The target is 40S ribosomal protein S12 from Protostomia.

Target sequence: MSDTEDNVPSANDEGVSDINKALQQVLKTARAHDGLAKGLHEAAKALDRREAQLCVLADNCDEPAYKKLVQALCSEHQIPLIKVDNNKKLGEWAGLSKLDNMGKARKVVGCSCVVIKDYGEETQELDVLQEYIKALGNAA

Starting antibody Fv, numbered sequentially along each chain: VH: QVQLVQSGAEVKKPGSSVKVSCKASGGSFSPNSRSISWVRQAPGQGLEWMGGINLMSGLTNYAQKFQGRVTITADESTSTAYMELSSLRSEDTAVYYCARSINIYILAVWGQGTTVTVSS VL: DIQMTQSPSSVSTSVGDRVTITCRASQDISEFVAWYQQKPGKAPKLLIYDADKLESGVPSRFSGSGSGTDFTLTISTLQPEDFATYYCQQTYTLPLTFGGGTKVDIK

In silico complex, binder last:
């Protein structure tokens, strides 16, 4: 039920309109400021410690008890939750990939959940992401 | 270094509504201070949390005492949050504060307060 | 709702003295307490968060301690500008709740 309610139309076309590109940049900026908690256990810990600003959760997570815990903690602490469909992409976006000599991803480490503790900087991509999150809340 | 500036004092009759504004004067609400709470203080009394809004999601939470009478909104384009309290009674006479919070819990930056007086 | 019981309700003391204010939560709230200072006619000001973390710009004479249900704000060497009312607040869950306040008079 909650999974179907998270779908919304794309953002406007005045700037970064691809929500996945905005999320990637927001995660990159936060990572540069040491502002990420990566993995279900570290994400749940950050949520429980009231450190979270945003939670990103992969739909293909195969740890259902932990997934439910993260969702419950987000609801309890009113942390915005974004779902993505692939934990390998989320791991790559969170910087868990290693690069080979040609700059290509050599080792892709899946990551089912990432919490942003510190966005780092105000960016246009963060503003785009904010509009998307607001649209999700209004649709629910 | 963001400051919160609130609208001016108001005198209201019982049964009416009041809408108080809270503007971030230093630009945007900053990336890590993305929640606004509203707290009131009756004359000679302590602090009472009324509710808050997560600016990132638009989601609100209200103290049960005020559920149904309070509406909290925000306009990011003007960096302004609003609190509207309806069906005013004499016991709603208080100073109303807005405050920025990191995650709705810790009230790091406060507005100067808005005095609302409810009298016939 | 979590009740925050603050004591004493007031204290009269001298400049240079050590002042201790206590706050008790009605349940275990770990370290999730904030302390505020409020001067007459002014908004509250955050002093301490997470029980013992000093907010930026707050003088080091202010400190906090405690965990679980019992928390303490200490002013190590009271200054004339510390005349104010102090509030604790649990930051553990909604609705946010405050202690009743402690008025510190310098006399």
């Amino acid at each position: 039920m909650s999974d179907t309610e998270d779908n919304v139309p794309s953002a406007n076309d005045e700037g970064v309109s691809d929500i996945n590109k905005a999320l990637q940049q927001v995660l990159k900026t936060a990572r540069a400021h040491d502002g990420l908690a990566k993995g279900l256990h570290e994400a749940a810990k950050a949520l429980d410690r009231r450190e979270a600003q945003l939670c990103v959760l992969a739909d293909n997570c195969d740890e259902p008890a932990y997934k439910k815990l993260v969702q419950a903690l987000c609801s309890e602490h009113q942390i915005p939750l974004i779902k993505v469909d692939n934990n390998k992409k989320l791991g790559e976006w969170a910087g868990l990939s290693k690069l080979d000599n040609m700059g290509k991803a050599r080792k892709v480490v899946g990551c089912s959940c990432v919490v942003i503790k510190d966005y780092g900087e105000e960016t246009q991509e963060l503003d785009v992401l904010q509009e998307y999150i607001k649209a999700l809340g209004n649709a629910a | 270094q963001v400051q919160l500036v609130q609208s001016g004092a108001e005198v209201k009759k019982p049964g009416s509504s009041v809408k108080v504004s809270c503007k971030a004067s230093g630009g945007s609400f900053s990336p890590n201070s993305r929640s606004i709470s509203w707290v009131r203080q009756a004359p000679g009394q302590g602090l009472e949390w009324m509710g808050g809004i997560n600016l990132m999601s638009g989601l609100t939470n209200y103290a049960q005492k005020f559920q149904g009478r309070v509406t909290i909104t925000a306009d990011e384009s003007t960096s302004t949050a609003y609190m509207e309290l309806s069906s005013l009674r004499s016991e709603d006479t208080a100073v109303y504060y807005c405050a920025r919070s990191i995650n709705i819990y810790i009230l790091a930056v406060w507005g100067q307060g808005t005095t609302v007086t409810v009298s016939s | 709702d979590i009740q925050m019981t603050q004591s004493p309700s007031s204290v009269s003391t001298s400049v240079g003295d050590r002042v201790t204010i206590t706050c008790r939560a009605s349940q275990d709230i770990s370290e999730f307490v904030a302390w505020y200072q409020q001067k007459p006619g002014k908004a509250p000001k955050l002093l301490i968060y997470d029980a013992d973390k000093l907010e930026s710009g707050v003088p080091s004479r202010f400190s906090g301690s405690g965990s679980g249900t019992d928390f303490t704000l200490t002013i190590s060497t009271l200054q004339p500008e510390d005349f104010a009312t102090y509030y604790c607040q649990q930051t553990y869950t909604l609705p946010l709740t405050f202690g009743g306040g402690t008025k510190v008079d310098i006399k």

All structures and binding effects described here are computed predictions that experiments would have to confirm.

Trial 1 makes the CDR3 mutations heavy I102->F/heavy Y105->D/light L94->P. Heavy Y105 rests against target R50 and H77 and hydrogen-bonds to H77, while heavy I102 and light L94 only graze target Q53 and Q78, respectively. The variant underperforms the starting design in silico by a wide margin, and no reliable complex is predicted. Trading a large aromatic for a short carboxylate plausibly removes useful surface, although the other mutations may contribute. The starting design remains the incumbent.

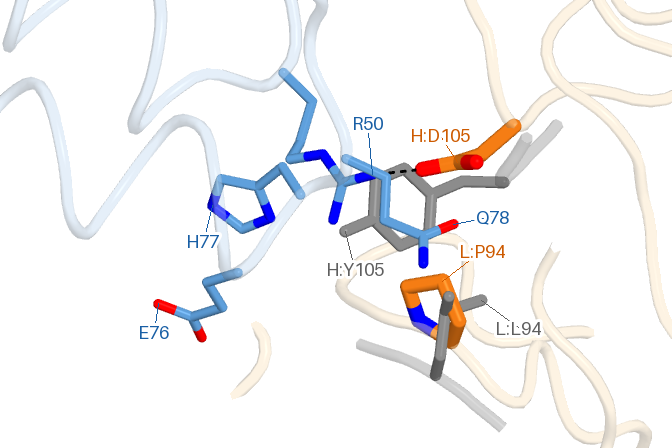
Heavy Y105->D/light L94->P near target R50, E76, H77 and Q78, with old side chains gray, new ones orange and target residues blue. Throughout, dashed lines are the polar contacts of just the one model drawn; only those that persist from model to model count as bonds in the text.

Trial 2 tests heavy S28->T/heavy I104->L/light F32->W. Heavy S28 in CDR-H1 hydrogen-bonds to target E122, heavy I104 in CDR-H3 brushes target Q78, and light F32 in CDR-L1 lies against target R49 and R50. In silico, this combination falls far below the incumbent. Its placement on the target is uncertain, so new contacts cannot be assigned. Tryptophan may fit poorly where phenylalanine meets the two arginines.

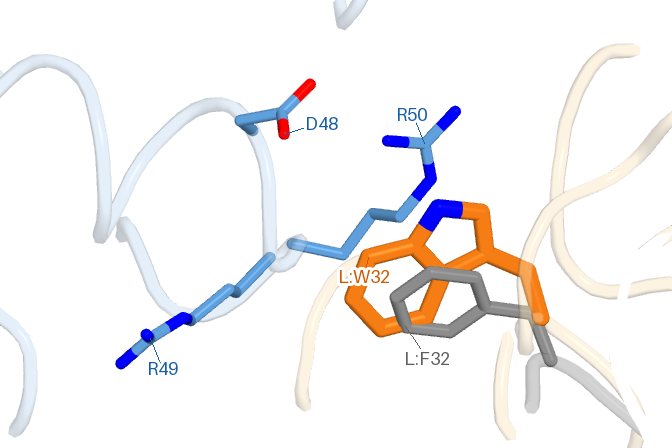
Light F32->W beside target D48, R49 and R50.

Trial 3 introduces heavy L55->F/heavy T60->S/heavy I104->F. In CDR-H2, L55 hydrogen-bonds through its backbone to target Q130, while T60, like I104, skims target Q78. The result is a large underperformance in silico. Heavy F55 keeps the backbone bond, F104 settles against Q78, and S60 has no persistent contact. Heavy framework residue E76 gains a salt bridge to target K134 but loses its packing against Q130. These contacts do not explain so large a decline.

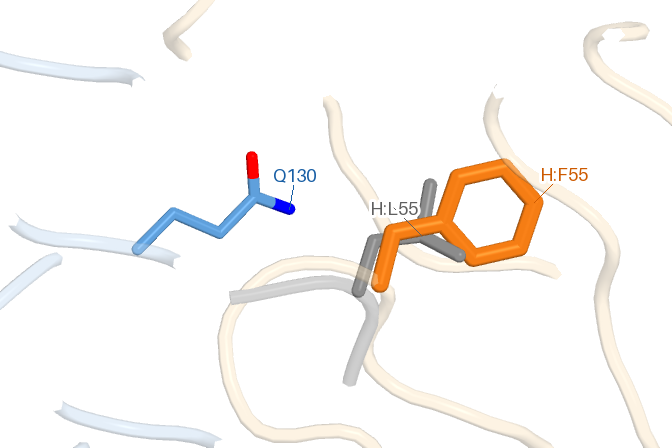
Heavy L55->F near target Q130.

Trial 4 combines heavy I104->T/heavy Y105->L/light F32->S, replacing a marginal contact with target Q78 and the two aromatics that meet target R49, R50 and H77. It underperforms severely in silico and yields no dependable binding geometry. Flat rings pack well against arginine side chains, so removing two at once probably leaves this patch poorly covered.

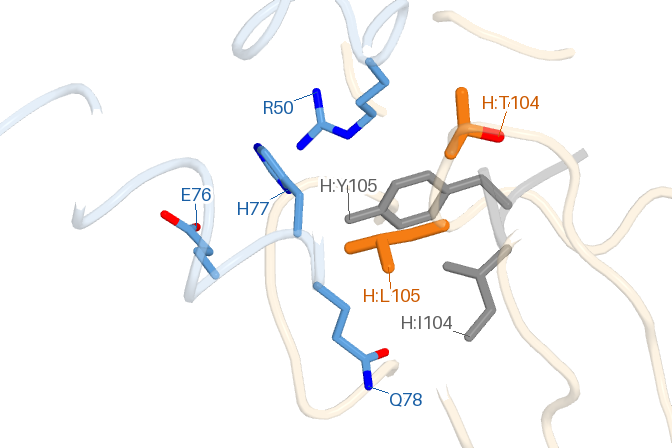
Heavy I104->T/heavy Y105->L with target R50, E76, H77 and Q78.

Trial 5 applies heavy S28->R/heavy G58->A/heavy N61->S. S28 hydrogen-bonds to target E122, and in CDR-H2, G58 grazes target K134 while N61 rests on target Q78. This variant outperforms the incumbent in silico. Heavy R28 now lies along E122 and forms a salt bridge with it. A58 makes no lasting contact, S61 only brushes Q78, and heavy E76 stops packing against target Q130. Pairing a long cationic side chain with the acidic loop is the likeliest source of the gain, though it is not isolated. All three mutations are carried forward.

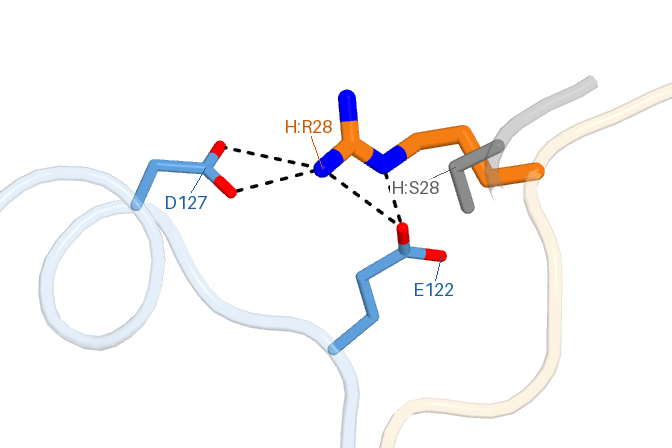
Heavy S28->R with target E122 and D127.

Trial 6 examines heavy R28->V/heavy T60->S/light Y92->V. Heavy R28 holds the salt bridge to target E122, and heavy T60 is at the fringe of target Q78. Light Y92, in CDR-L3, leans on target R50 and hydrogen-bonds to it through the backbone. The new incumbent far outperforms this variant in silico, and the modelled complex is unreliable. Valine offers neither the charge of arginine nor the broad face of tyrosine, so both ends of the interface may suffer.

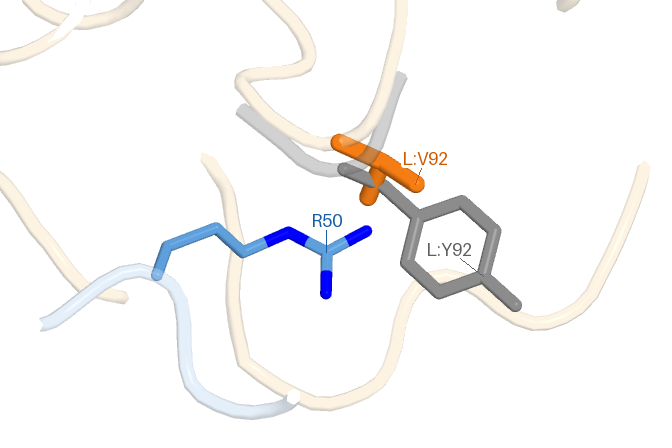
Light Y92->V next to target R50.

Trial 7 comprises heavy L55->F/heavy I104->T/heavy Y105->F. These positions supply, in order, a backbone bond to target Q130, a slight contact with target Q78, and packing on target R50 with a hydrogen bond to H77. The design underperforms markedly in silico. Heavy F55 retains its bond and F105 covers R50 and H77, but the H77 hydrogen bond disappears and T104 has no stable contact. Heavy N103 also loses its bond to the R50 backbone, while heavy N32 gains a backbone bond to target Q53. The tyrosine hydroxyl may therefore help anchor CDR-H3.

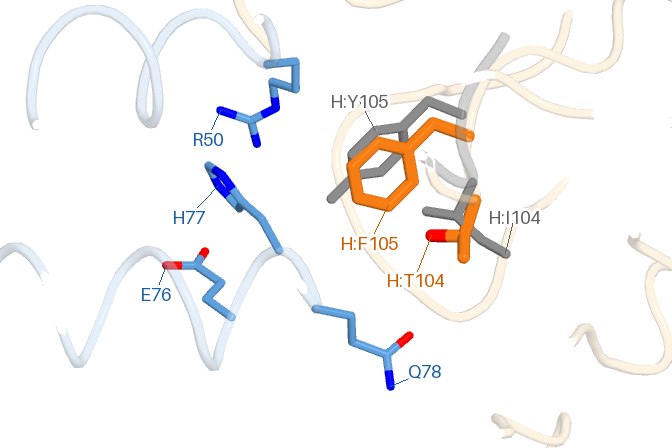
Heavy I104->T/heavy Y105->F near target R50, E76, H77 and Q78.

In trial 8, the mutations are heavy F29->L/heavy N54->D/heavy L55->A. F29 in CDR-H1 has no consistent target contact, N54 in CDR-H2 hydrogen-bonds to the backbone of target Q78, and L55 makes its backbone bond to target Q130. A large underperformance follows in silico. Heavy L29 grazes target E122 and A55 preserves the Q130 bond, while D54 sits against target P80 without bonding to Q78. Aspartate lacks the amide hydrogen-bond donor of asparagine, which could account for that missing bond.

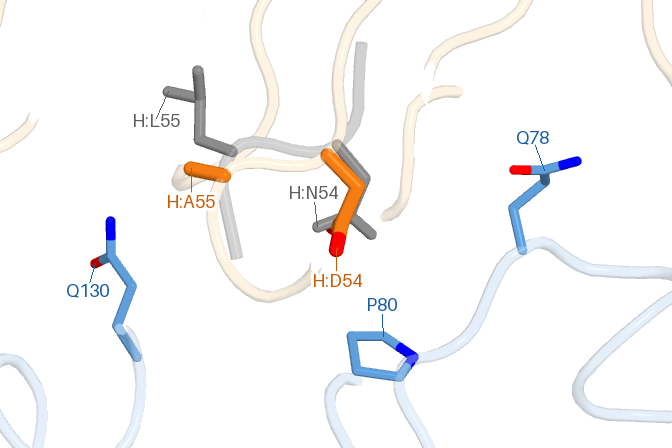
Heavy N54->D/heavy L55->A with target Q78, P80 and Q130.

Trial 9 evaluates heavy R28->S/heavy N103->K/light F32->W. Heavy R28 pairs with target E122, heavy N103 in CDR-H3 hydrogen-bonds to the backbone of target R50 and A52, and light F32 contacts target R49 and R50. The variant greatly underperforms in silico, with no trustworthy arrangement on the target. Serine cannot form the salt bridge, and lysine would bring positive charge near two arginines. Either could add to a poor fit of the tryptophan.

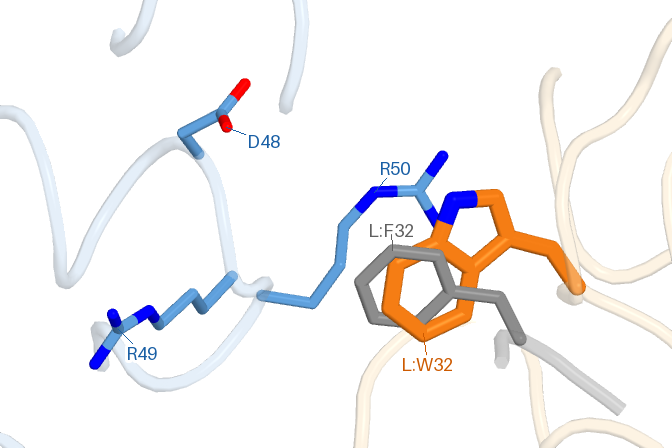
Light F32->W alongside target D48, R49 and R50.

Trial 10 makes heavy R28->S/heavy R34->L/heavy N54->S. Besides the R28 salt bridge to target E122, this alters R34 in CDR-H1, which rests on target L126 and hydrogen-bonds to Q130, and N54, which bonds to the target Q78 backbone. Again the design underperforms heavily in silico. Heavy S28 makes only a hydrogen bond to E122, L34 contacts target Q53 instead, and S54 loses steady contact. Heavy E76 gains a salt bridge to target K134, and heavy I104 packs against target H77 and Q78. These additions apparently cannot replace the reach and polar bonds of the original side chains.

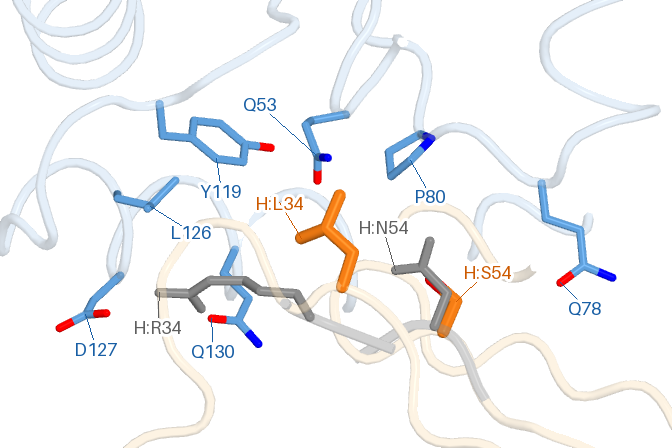
Heavy R34->L/heavy N54->S among target Q53, Q78, P80, Y119, L126 and Q130.

Trial 11 tests heavy T60->I/heavy I104->G/light L94->V, at three positions that each touch target Q78 only lightly. In silico, it underperforms the incumbent by a large margin. Heavy I60 still skims Q78, whereas heavy G104 and light V94 have no sustained contact. Such small contact losses hardly explain the result, although glycine might loosen CDR-H3.

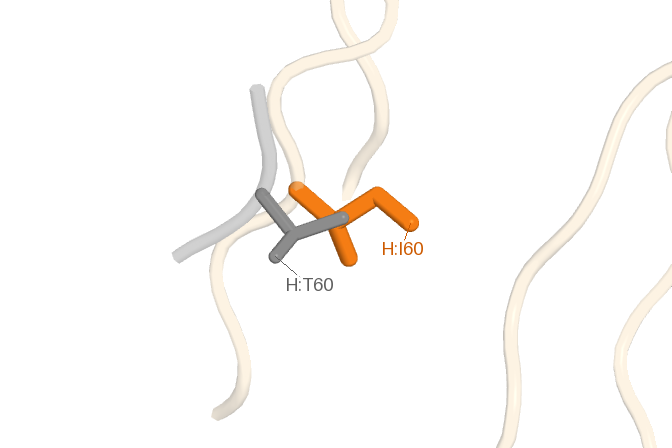
Heavy T60->I, with no target residue close enough to be drawn.

Trial 12 introduces heavy N54->Q/heavy A58->D/heavy I104->L. N54 bonds to the target Q78 backbone, A58 has no regular partner, and I104 brushes Q78. The combination outperforms the incumbent in silico. Heavy Q54 preserves the backbone bond, D58 packs against target K134 and forms a salt bridge with it, and L104 and heavy L59 both close in on Q78. Heavy L55 loses its bond to target Q130. The added charge pair and closer packing probably outweigh that loss, but no single mutation can be credited, and I104->L also appeared in the much poorer trial 2. All three pass into the new incumbent.

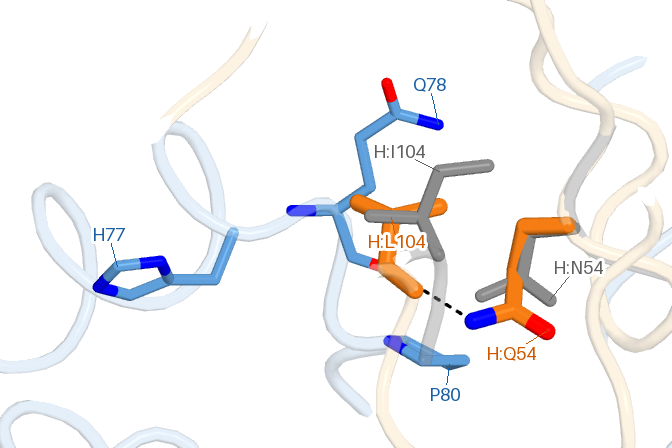
Heavy N54->Q/heavy I104->L with target H77, Q78 and P80.

Trial 13 applies heavy L55->F/heavy S61->N/light F32->A. Heavy L55 now only grazes target Q130 and K134, heavy S61 hydrogen-bonds to target Q78, and light F32 still lies against target R49 and R50. This variant underperforms sharply in silico and cannot be placed reliably. Alanine strips the ring from the arginine patch, a plausible cause, though L55->F has also accompanied a large decline each time it was tried.

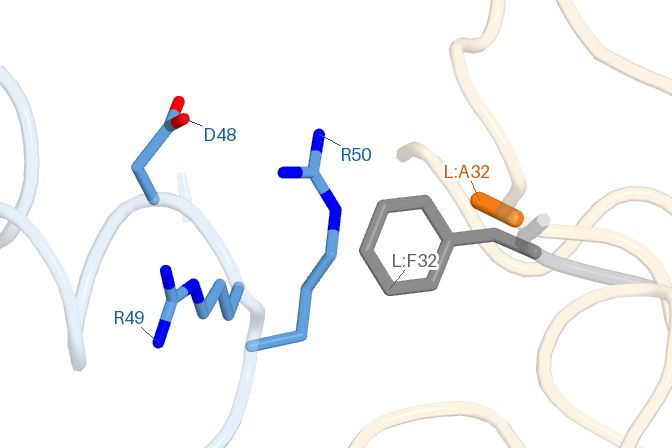
Light F32->A near target D48, R49 and R50.

Trial 14 combines heavy M56->Q/heavy L59->F/light F32->N. In CDR-H2, M56 nestles against target P80, L126 and Q130, and L59 rests on target Q78. Light F32 covers target R49 and R50. The incumbent outperforms this design in silico by a wide margin, and the variant's binding mode is unresolved. Polar amides probably substitute poorly for methionine on a largely nonpolar patch and for phenylalanine beside the arginines.

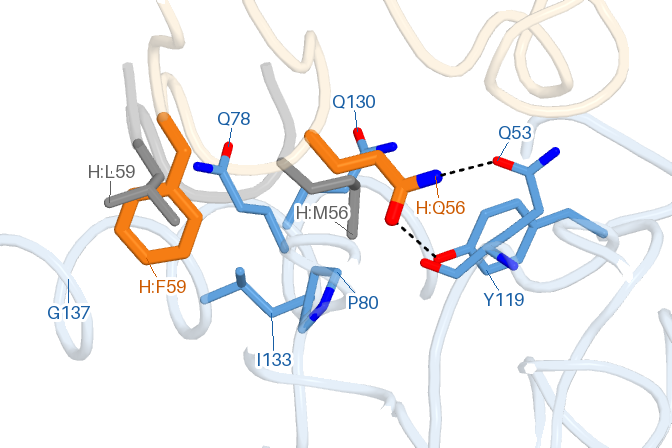
Heavy M56->Q/heavy L59->F with target Q78, P80, Y119, Q130 and I133.

The best design overall comes from trial 12 and carries heavy S28->R/heavy N54->Q/heavy G58->D/heavy N61->S/heavy I104->L relative to the start. It far outperforms the starting design in silico, and its interface is predicted with confidence.

Final sequence: VH: QVQLVQSGAEVKKPGSSVKVSCKASGGRFSPNSRSISWVRQAPGQGLEWMGGIQLMSDLTSYAQKFQGRVTITADESTSTAYMELSSLRSEDTAVYYCARSINLYILAVWGQGTTVTVSS VL: DIQMTQSPSSVSTSVGDRVTITCRASQDISEFVAWYQQKPGKAPKLLIYDADKLESGVPSRFSGSGSGTDFTLTISTLQPEDFATYYCQQTYTLPLTFGGGTKVDIK

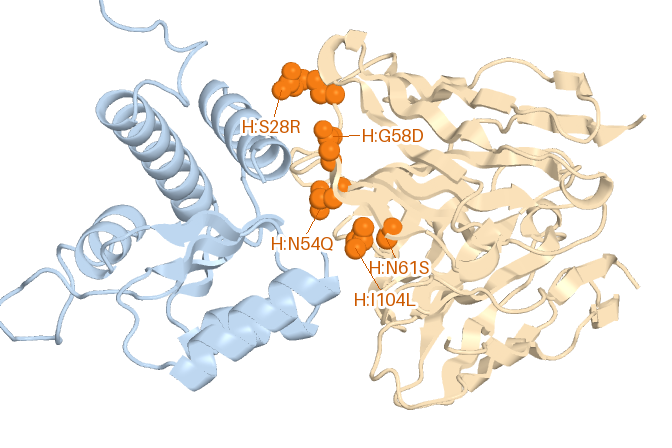
The whole final complex, with the target pale blue, the binder pale orange and side chains that differ from the start as orange spheres.

For this target, the predictions favor complementary charges around a well-packed center. Arginines at heavy 28 and 34 pair with target E122, heavy D58 with target K134, and light E31 with target R49. Heavy P31 and N32 complete the contact with the target loop from D118 to E122. In the center, heavy M56 supplies a flexible nonpolar side chain for target P80 and L126. Target Q78 is best served by an amide at heavy 54 that bonds to its backbone, a small hydrogen-bonding residue at heavy 61, and leucines at heavy 59 and 104. Around target R49, R50 and H77, the models favor the aromatics light F32, light Y92 and heavy Y105, with heavy N103 bonding to the R50 backbone.

The predictions argue against replacing light F32, since every variant that does so, with a larger or smaller residue, lacks a reliable complex. They also disfavor removing the ring or hydroxyl of heavy Y105, giving up the heavy arginines, placing aspartate or serine at heavy 54, and substituting phenylalanine or alanine for heavy L55. Because every trial changes three residues together, these preferences are inferred from combinations.